# A nanobody against the immunity protein CdiI

The target is CdiI from Roseateles chitosanitabidus, an immunity protein for a ribonuclease toxin, and the binder is a nanobody.

Target sequence, possibly one domain of the protein: MQIFPNVDSRVDEDWIVKEFFNYISEEDFVGCLSSIVNRDGCVLDEEYCLFPDLSPDGDFVGVKVGTFGNERIYSEAEFLVFLRAACGRYSEKHPEATVVISGLLSSMPWDASPGGLRSSCEF

Starting nanobody: EVQLVESGGGLVQTGDSLRLSCAASGSNVGDNSVAWFRQAPGKQRELVARVTRSGALIYADFAKVRFTISRDTAKQTVYLQMSSLRPEDTAVYYCAVTVDYTMYWGQGTQVTVSS

Predicted starting complex, target first:
């Protein structure tokens, strides 16, 4: 059921992005994924994923993810790690969605290169 | 009709442990967000801990070390395990569930921690 098991805000520094993907996997994974890859973002109930393009102030770099009044800004490289993991785990549980998910990832207009897990040297 | 009944409160000493229970009927605790809140006299009601619909555990800062929320979907019961209790934990504790954008509350159970 959960694509990221054992999410606990006390012990998991990445709990926000994991909760977000767990939630959309239960509600509308493919629809939300489509909005994310187009950088439209996704808002579902108490869960959201926002890009600077649509943020009211637009002052951040990366991807803002939130749940129940808690939020964290991830670099695009960090977010892509979780996005790809979520897509892989969702496809394992829902093989019928594999082709559609692969298509969405390949159409993504932002960095999805094989070396997309870059760290910033400027920190 | 959604009904929540809290139990397990009482008078305890500083350092004690206490387990609160919330029996739910009229809704499925496995399909909805469930939470514990507390309200001390003269204070606003505040979140203690929440289990999201997807099963994530969210804790307020004061609860992260000492409290654990859990649920048993077979028994339709939500628990709050409290340890290392302090006088500042004295409050009425409420169970809540959110169903179709409506938040339902129990009557509350009093927890009093003496020095």
């Amino acid at each position: 059921m959960q694509i990221f098991p054992n999410v606990d805000s006390r012990v998991d520094e990445d709990w926000i992005v994991k909760e977000f993907f767990n939630y959309i996997s239960e509600e509308d994974f493919v629809g939300c994924l489509s909005s994310i890859v187009n950088r439209d973002g996704c808002v579902l109930d108490e869960e959201y994923c926002l890009f600077p393009d649509l943020s009211p102030d637009g002052d951040f770099v990366g991807v803002k993810v939130g749940t129940f009044g808690n939020e964290r800004i991830y670099s695009e490289a960090e977010f892509l790690v979780f996005l790809r993991a979520a897509c892989g785990r969702y496809s394992e549980k829902h093989p019928e969605a594999t082709v559609v998910i692969s298509g969405l990832l390949s159409s993504m207009p932002w960095d999805a290169s094989p070396g997309g897990l870059r760290s910033s040297c400027e920190f | 009709e959604v009904q929540l009944v809290e139990s397990g409160g009482g008078l305890v000493q500083t350092g004690d442990s206490l387990r609160l229970s919330c029996a739910a009927s009229g809704s499925n605790v496995g399909d909805n967000s469930v939470a514990w809140f507390r309200q001390a006299p003269g204070k606003q009601r505040e979140l203690v801990a929440r289990v999201t619909r997807s099963g994530a555990l969210i804790y307020a800062d004061f609860a992260k070390v000492r409290f654990t929320i859990s649920r048993d979907t077979a028994k339709q019961t939500v628990y709050l395990q409290m340890s290392s209790l302090r006088p500042e934990d004295t409050a009425v504790y409420y169970c809540a569930v959110t169903v179709d954008y409506t938040m339902y509350w129990g009557q509350g159970t009093q927890v009093t921690v003496s020095s």

The site on the target includes helical residues Trp15, Glu19, Asn22, Tyr23, Glu26 and Glu27, strand residue Asn70, and loop residues Gln2, Val7 to Arg10, Asp45, Glu46 and Phe68. Nanobody numbering is sequential along the chain.

Every structure and binding outcome here is computed, and none has been measured. Each variant is compared with the reference, the best design so far, beginning with the starting nanobody.

## The CDR2 contact surface

Does the Ile58→Val variant lose predicted affinity for the target?

Prediction: Yes, affinity is lost. Ile58, in CDR2, rests against the target's Trp15 and Phe68, whereas the valine variant cannot be placed reliably. Valine is one carbon shorter and may fill the space between these rings less well in this design.

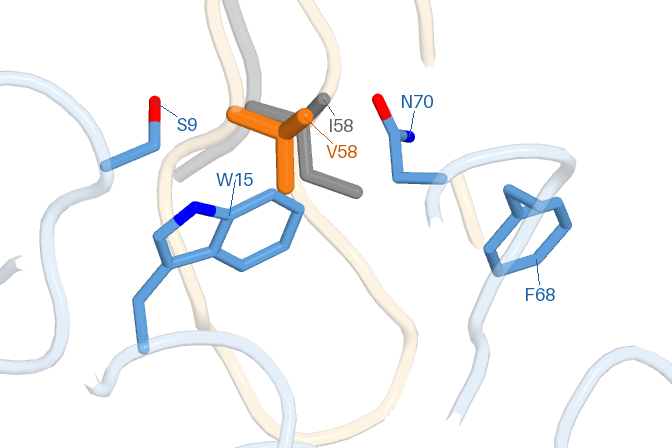
Ile58→Val near target Trp15 and Phe68, with the old side chain in gray, the new one in orange and target residues in blue. Only one of the repeated predictions is pictured each time, with dashes for its possible hydrogen bonds; the text follows the consensus of the predictions, so the two can differ.

How does predicted affinity change with Ser54→Glu?

Prediction: It falls. Ser54 in CDR2 lies against the target's Asn22 and has a backbone hydrogen bond to Gln2. With glutamate, no dependable binding arrangement emerges. A longer, negative side chain probably sits poorly beside this acidic helix.

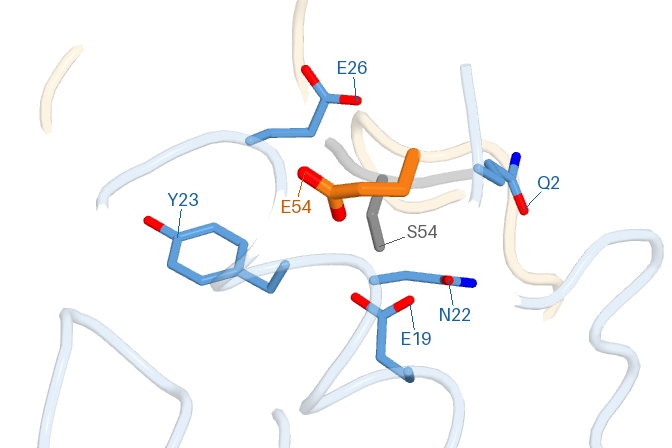
Ser54→Glu with target Gln2, Glu19, Asn22, Tyr23 and Glu26.

If Leu57→Val were the only difference from the reference, would modelled binding remain the same?

Prediction: No, it would decrease. Leu57 in CDR2 pairs its backbone with those of the target's Val7 and Ser9 and leans on Asp8. The variant's position is uncertain. Valine keeps the same backbone groups, so its shorter, differently branched side chain is the likely difficulty.

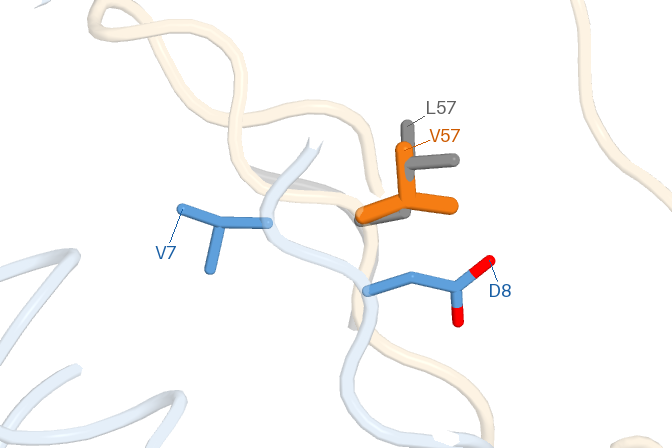
Leu57→Val beside target Val7 and Asp8.

Does Gly55→Ser sacrifice predicted binding strength?

Prediction: No, strength is about the same. Glycine and serine both only graze the target's Gln2 and Val7, suggesting that this CDR2 position has room to spare. The reference keeps glycine.

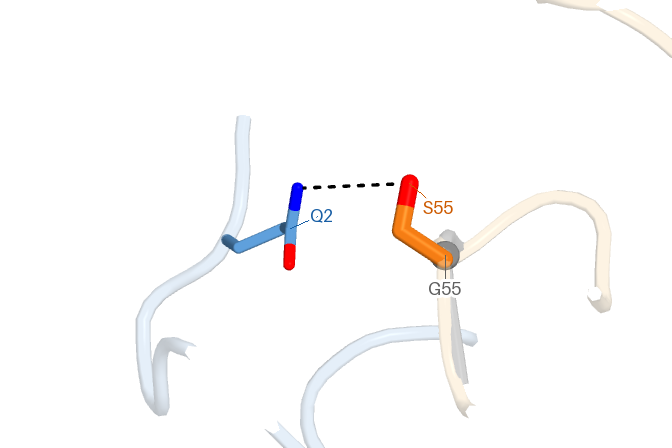
Gly55→Ser near target Gln2.

Does the Tyr59→Asn variant lose computed affinity?

Prediction: Yes, it loses affinity. Tyr59 in CDR2 has a backbone hydrogen bond to the target's Ser9 and packs against Arg10. The asparagine variant yields no trustworthy complex. An aromatic ring offers arginine a broad face that a small amide presumably cannot replace.

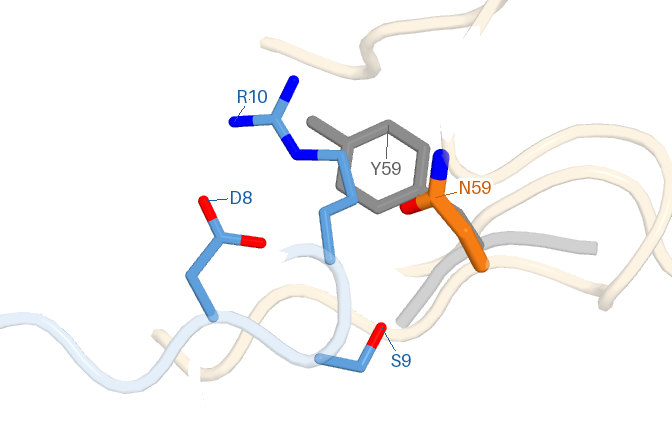
Tyr59→Asn with target Asp8, Ser9 and Arg10.

## CDR3 and CDR2 along the acidic face

What happens to predicted affinity with Tyr101→Arg?

Prediction: It rises. Tyr101 in CDR3 hydrogen-bonds to the target's Asp45, and arginine turns that contact into a salt bridge. A positive charge plausibly suits this carboxylate better than a neutral hydroxyl does. The variant becomes the reference.

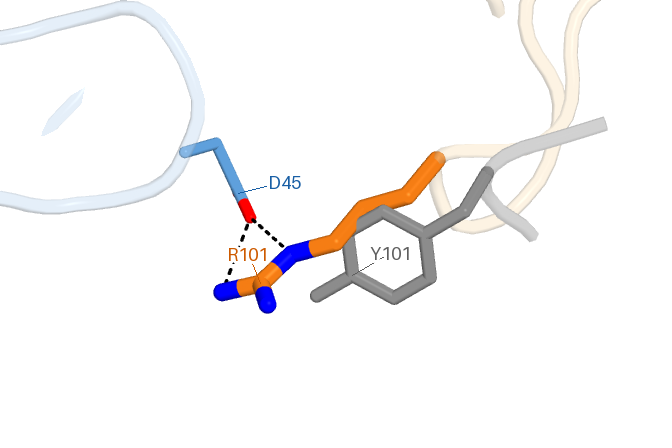
Tyr101→Arg beside target Asp45.

With Ser54→Gln/Ala56→Gly as the only differences, would modelled binding stay the same?

Prediction: No, it would decrease sharply. In this reference, Ser54 also hydrogen-bonds to the backbone of the target's Tyr23, while its CDR2 neighbor Ala56 nestles against Val7 and Glu19. The variant cannot be positioned with confidence. Glutamine adds bulk, and glycine removes a methyl group and loosens the backbone, so either could be responsible.

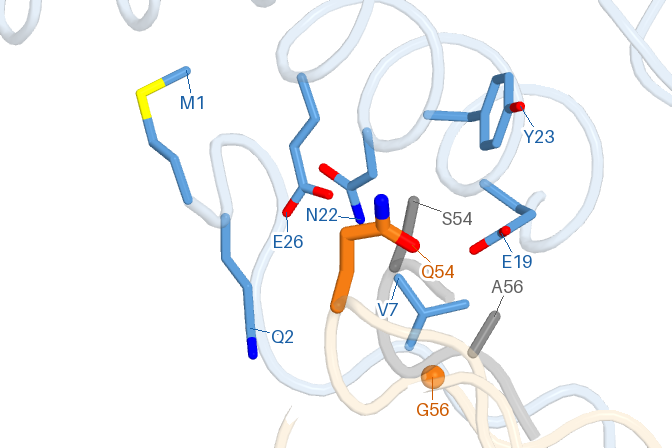
Ser54→Gln/Ala56→Gly with target Gln2, Val7, Glu19, Asn22 and Tyr23.

Does Asp100→Arg sacrifice expected binding strength?

Prediction: No, strength improves. Asp100 in CDR3 has no lasting contact with the target, but arginine forms a salt bridge with Asp45. The binder's Arg101 gives up its own bridge and packs against Asp45 instead. Binder Thr98 now touches target Phe68 as Ile58 leaves it, and framework Thr68 loses its hydrogen bond to target Arg10. Reversing a negative charge near an acidic surface probably outweighs these losses. This is the new reference, carrying both arginines.

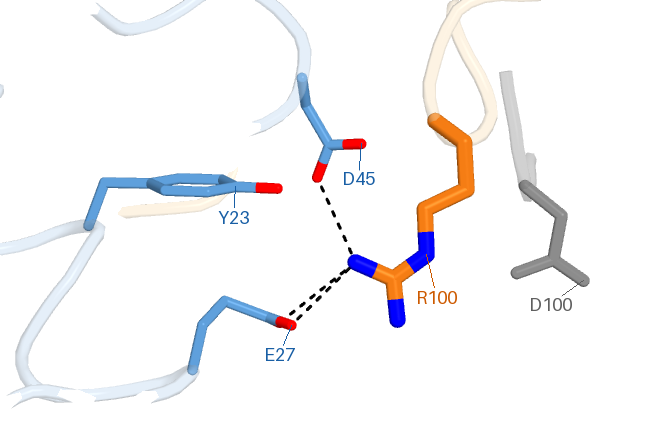
Asp100→Arg with target Tyr23, Glu27 and Asp45.

Does the Ala56→Leu/Ile58→Leu variant lose predicted affinity?

Prediction: Yes, a great deal is lost. Ala56 fits against the target's Val7 and Glu19, and Ile58 against Trp15, but the variant has no reliable binding geometry. Leucine may crowd position 56 or present the wrong shape at 58, and this pair cannot tell us which.

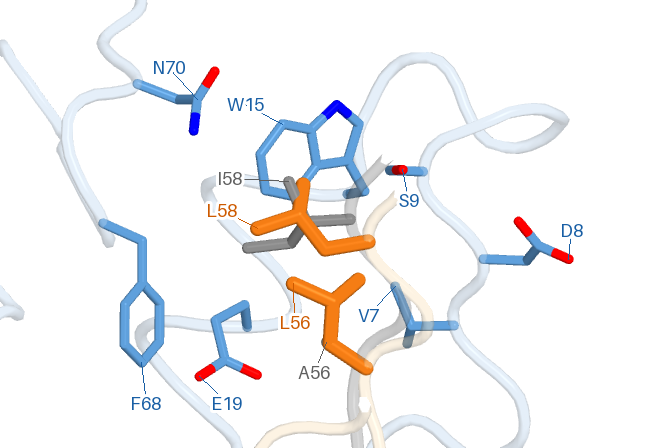
Ala56→Leu/Ile58→Leu with target Val7, Trp15, Glu19 and Phe68.

How does predicted affinity respond to Ser54→Glu in the present reference?

Prediction: It falls. This time the side chain can be placed, touching the target's Gln2, Glu19, Asn22 and Tyr23. Serine's hydrogen bonds to Gln2 and the Tyr23 backbone are gone, and the new carboxylate lies close to target Glu19 and Glu47. Repulsion could explain why glutamate fares worse in both backgrounds.

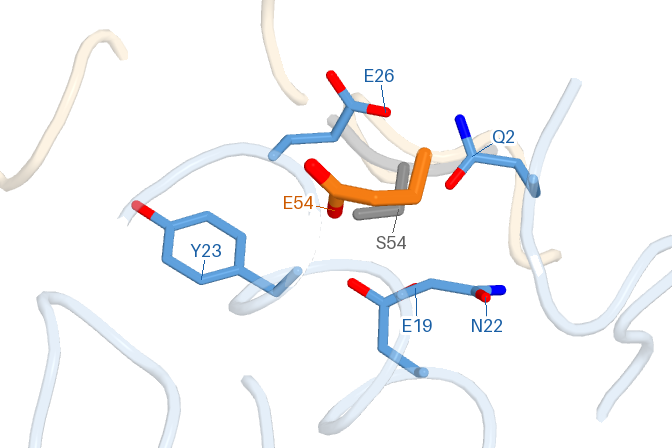
Ser54→Glu among target Gln2, Glu19, Asn22, Tyr23 and Glu26.

If Gly55→Val/Arg101→Ser were the only differences, would computed binding remain the same?

Prediction: Yes, roughly the same. Valine, like glycine, only brushes the target's Gln2 and Val7. Serine scarcely reaches Asp45, against which Arg101 was packed, and binder Ser54 loses its backbone hydrogen bond to Gln2. Arg101 may matter less once Arg100 supplies the salt bridge, though the mutations could also offset each other. Neither is carried forward.

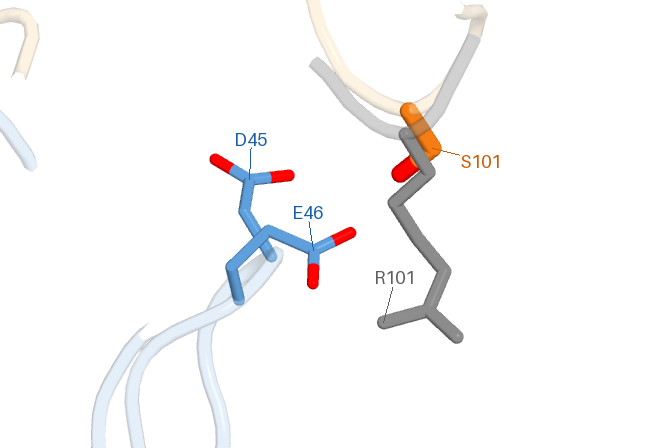
Arg101→Ser near target Asp45 and Glu46.

## Around the target's Phe68, Arg10 and Trp15

Does Ser33→Thr sacrifice predicted binding strength?

Prediction: Yes, and by a large margin. Both serine and threonine at this CDR1 position touch the target's Phe68. The binder's Thr98 loses contact with that ring, while Arg101 regains its salt bridge to Asp45. The added methyl group may disturb a close fit, but the contacts do not explain so large a drop.

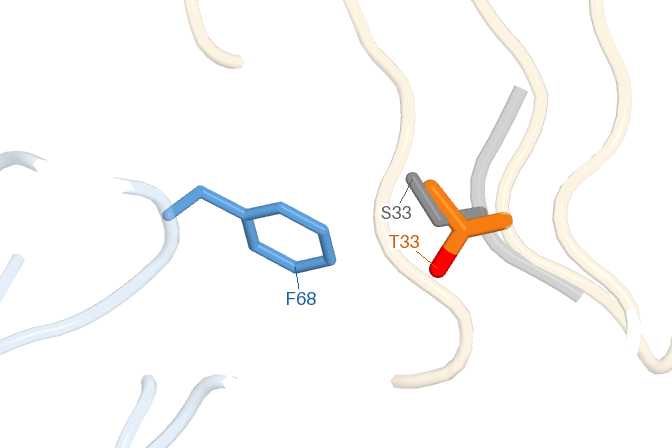
Ser33→Thr against target Phe68.

Does the Tyr59→His variant lose modelled affinity?

Prediction: Yes, affinity is lost. Histidine keeps the backbone hydrogen bond to the target's Ser9 and still lies against Arg10, which also regains its hydrogen bond with binder Thr68. Farther away, binder Thr98 comes off Phe68 and Arg101 off Asp45. Together with the asparagine result, this suggests that tyrosine's larger ring helps seat the nanobody.

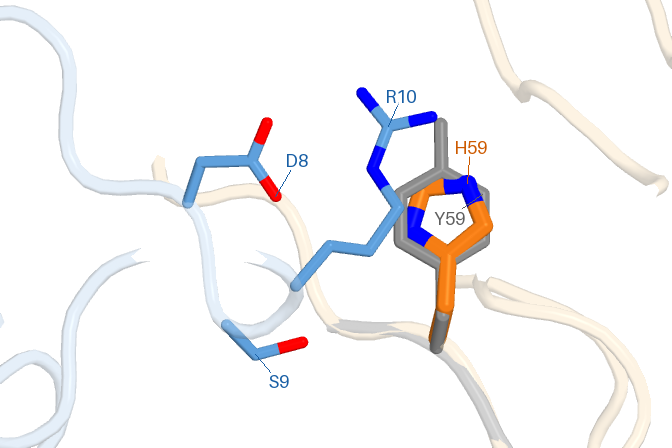
Tyr59→His with target Asp8, Ser9 and Arg10.

What change in predicted affinity follows from Thr52→Asn?

Prediction: It falls steeply. Thr52 in CDR2 hydrogen-bonds to the target's Glu19 and packs against both Glu19 and Phe68. With asparagine, the complex is too uncertain to interpret. An amide can also donate a hydrogen bond, but probably cannot copy threonine's compact pairing of hydroxyl and methyl groups.

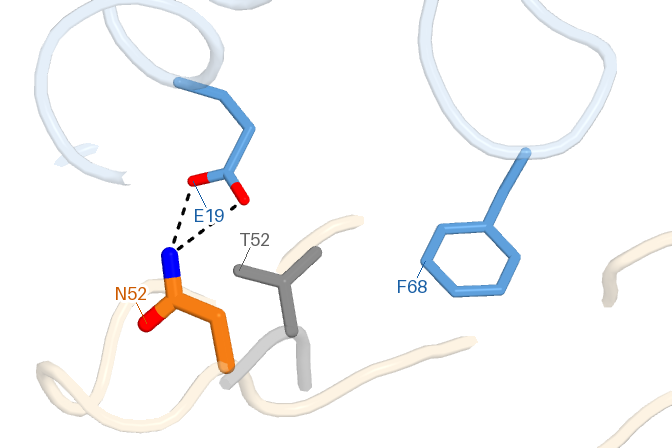
Thr52→Asn with target Glu19 and Phe68.

With Gly55→Asn/Ile58→Val as the only differences, would expected binding remain the same?

Prediction: No, it would increase. Asn55 stays at the fringe of the target's Gln2 and Val7, and Val58 preserves the contact with Trp15. Binder Arg100 adds packing against Asp45, while Thr52 loses its contact with Phe68. Ile58→Val alone was unfavorable in the starting design, but Ile58 has since left Phe68, which may make the shorter side chain acceptable. The contacts give no clear reason for the gain, and neither mutation can be credited alone. Both enter the reference.

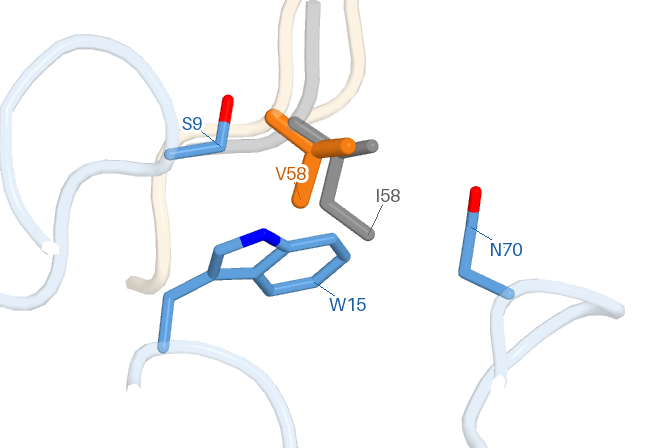
Ile58→Val with target Ser9, Trp15 and Asn70.

Does Thr98→Gln sacrifice computed binding strength?

Prediction: Yes, much of it is sacrificed. Glutamine at this CDR3 position keeps threonine's contact with the target's Phe68 and adds a hydrogen bond to Glu46. Binder Thr52 returns to Phe68, but Arg53 stops packing against target Glu27. The longer side chain may shift the fit, although the contacts leave the size of the loss unexplained. An added hydrogen bond evidently need not improve a design.

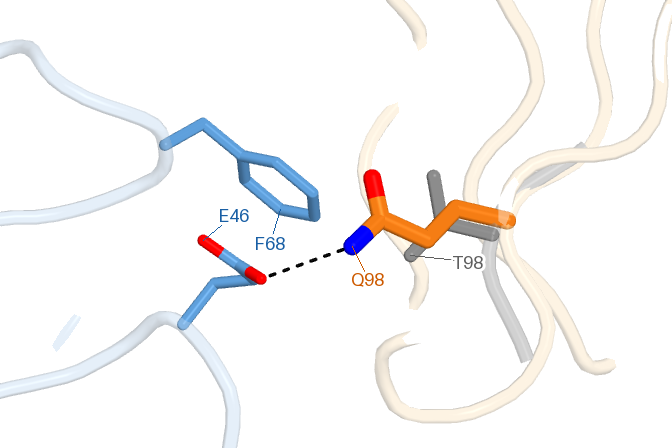
Thr98→Gln with target Glu46 and Phe68.

## The whole interface

The best design carries Gly55→Asn/Ile58→Val/Asp100→Arg/Tyr101→Arg. It is predicted to bind far better than the starting nanobody, with a confidently modelled interface.

Final sequence: EVQLVESGGGLVQTGDSLRLSCAASGSNVGDNSVAWFRQAPGKQRELVARVTRSNALVYADFAKVRFTISRDTAKQTVYLQMSSLRPEDTAVYYCAVTVRRTMYWGQGTQVTVSS

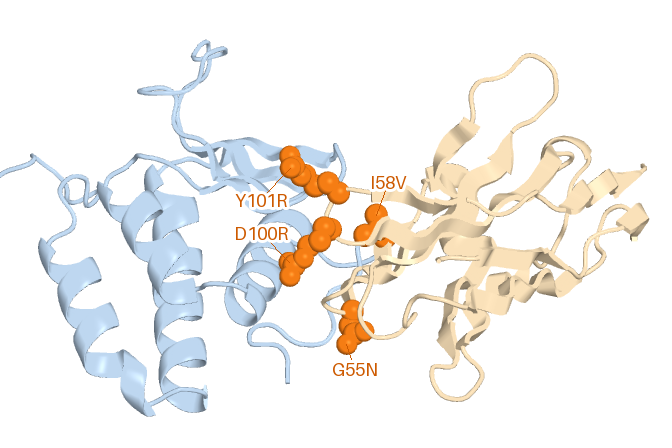
The final complex, with the target in pale blue, the binder in pale orange and side chains that differ from the start as orange spheres.

The predictions favor positive charge facing the target's acidic residues. In the final model, binder Arg53 forms salt bridges with Glu26 and Glu27, and Arg100 with Glu27 and Asp45. Arg101 rests against Asp45 and may be less important alongside Arg100.

They also favor a closely fitted CDR2. Thr52 supplies a hydroxyl for the target's Glu19, and small Ser54 and Ala56 sit against Asn22 and Val7. Leu57 pairs its backbone with the target's Val7 and Ser9, while Tyr59, joined by framework Lys64, packs against Arg10. Position 58 offers Trp15 a branched hydrophobic side chain, with the choice of isoleucine or valine depending on the rest of the design. Peripheral position 55 appears tolerant.

Around the target's Phe68, which binder Arg50 also touches, the predictions favor keeping serine at 33 and threonine at 98. They argue against enlarging either, and against negative charge at 54 or 100, asparagine at 52, valine at 57 or a smaller side chain at 59.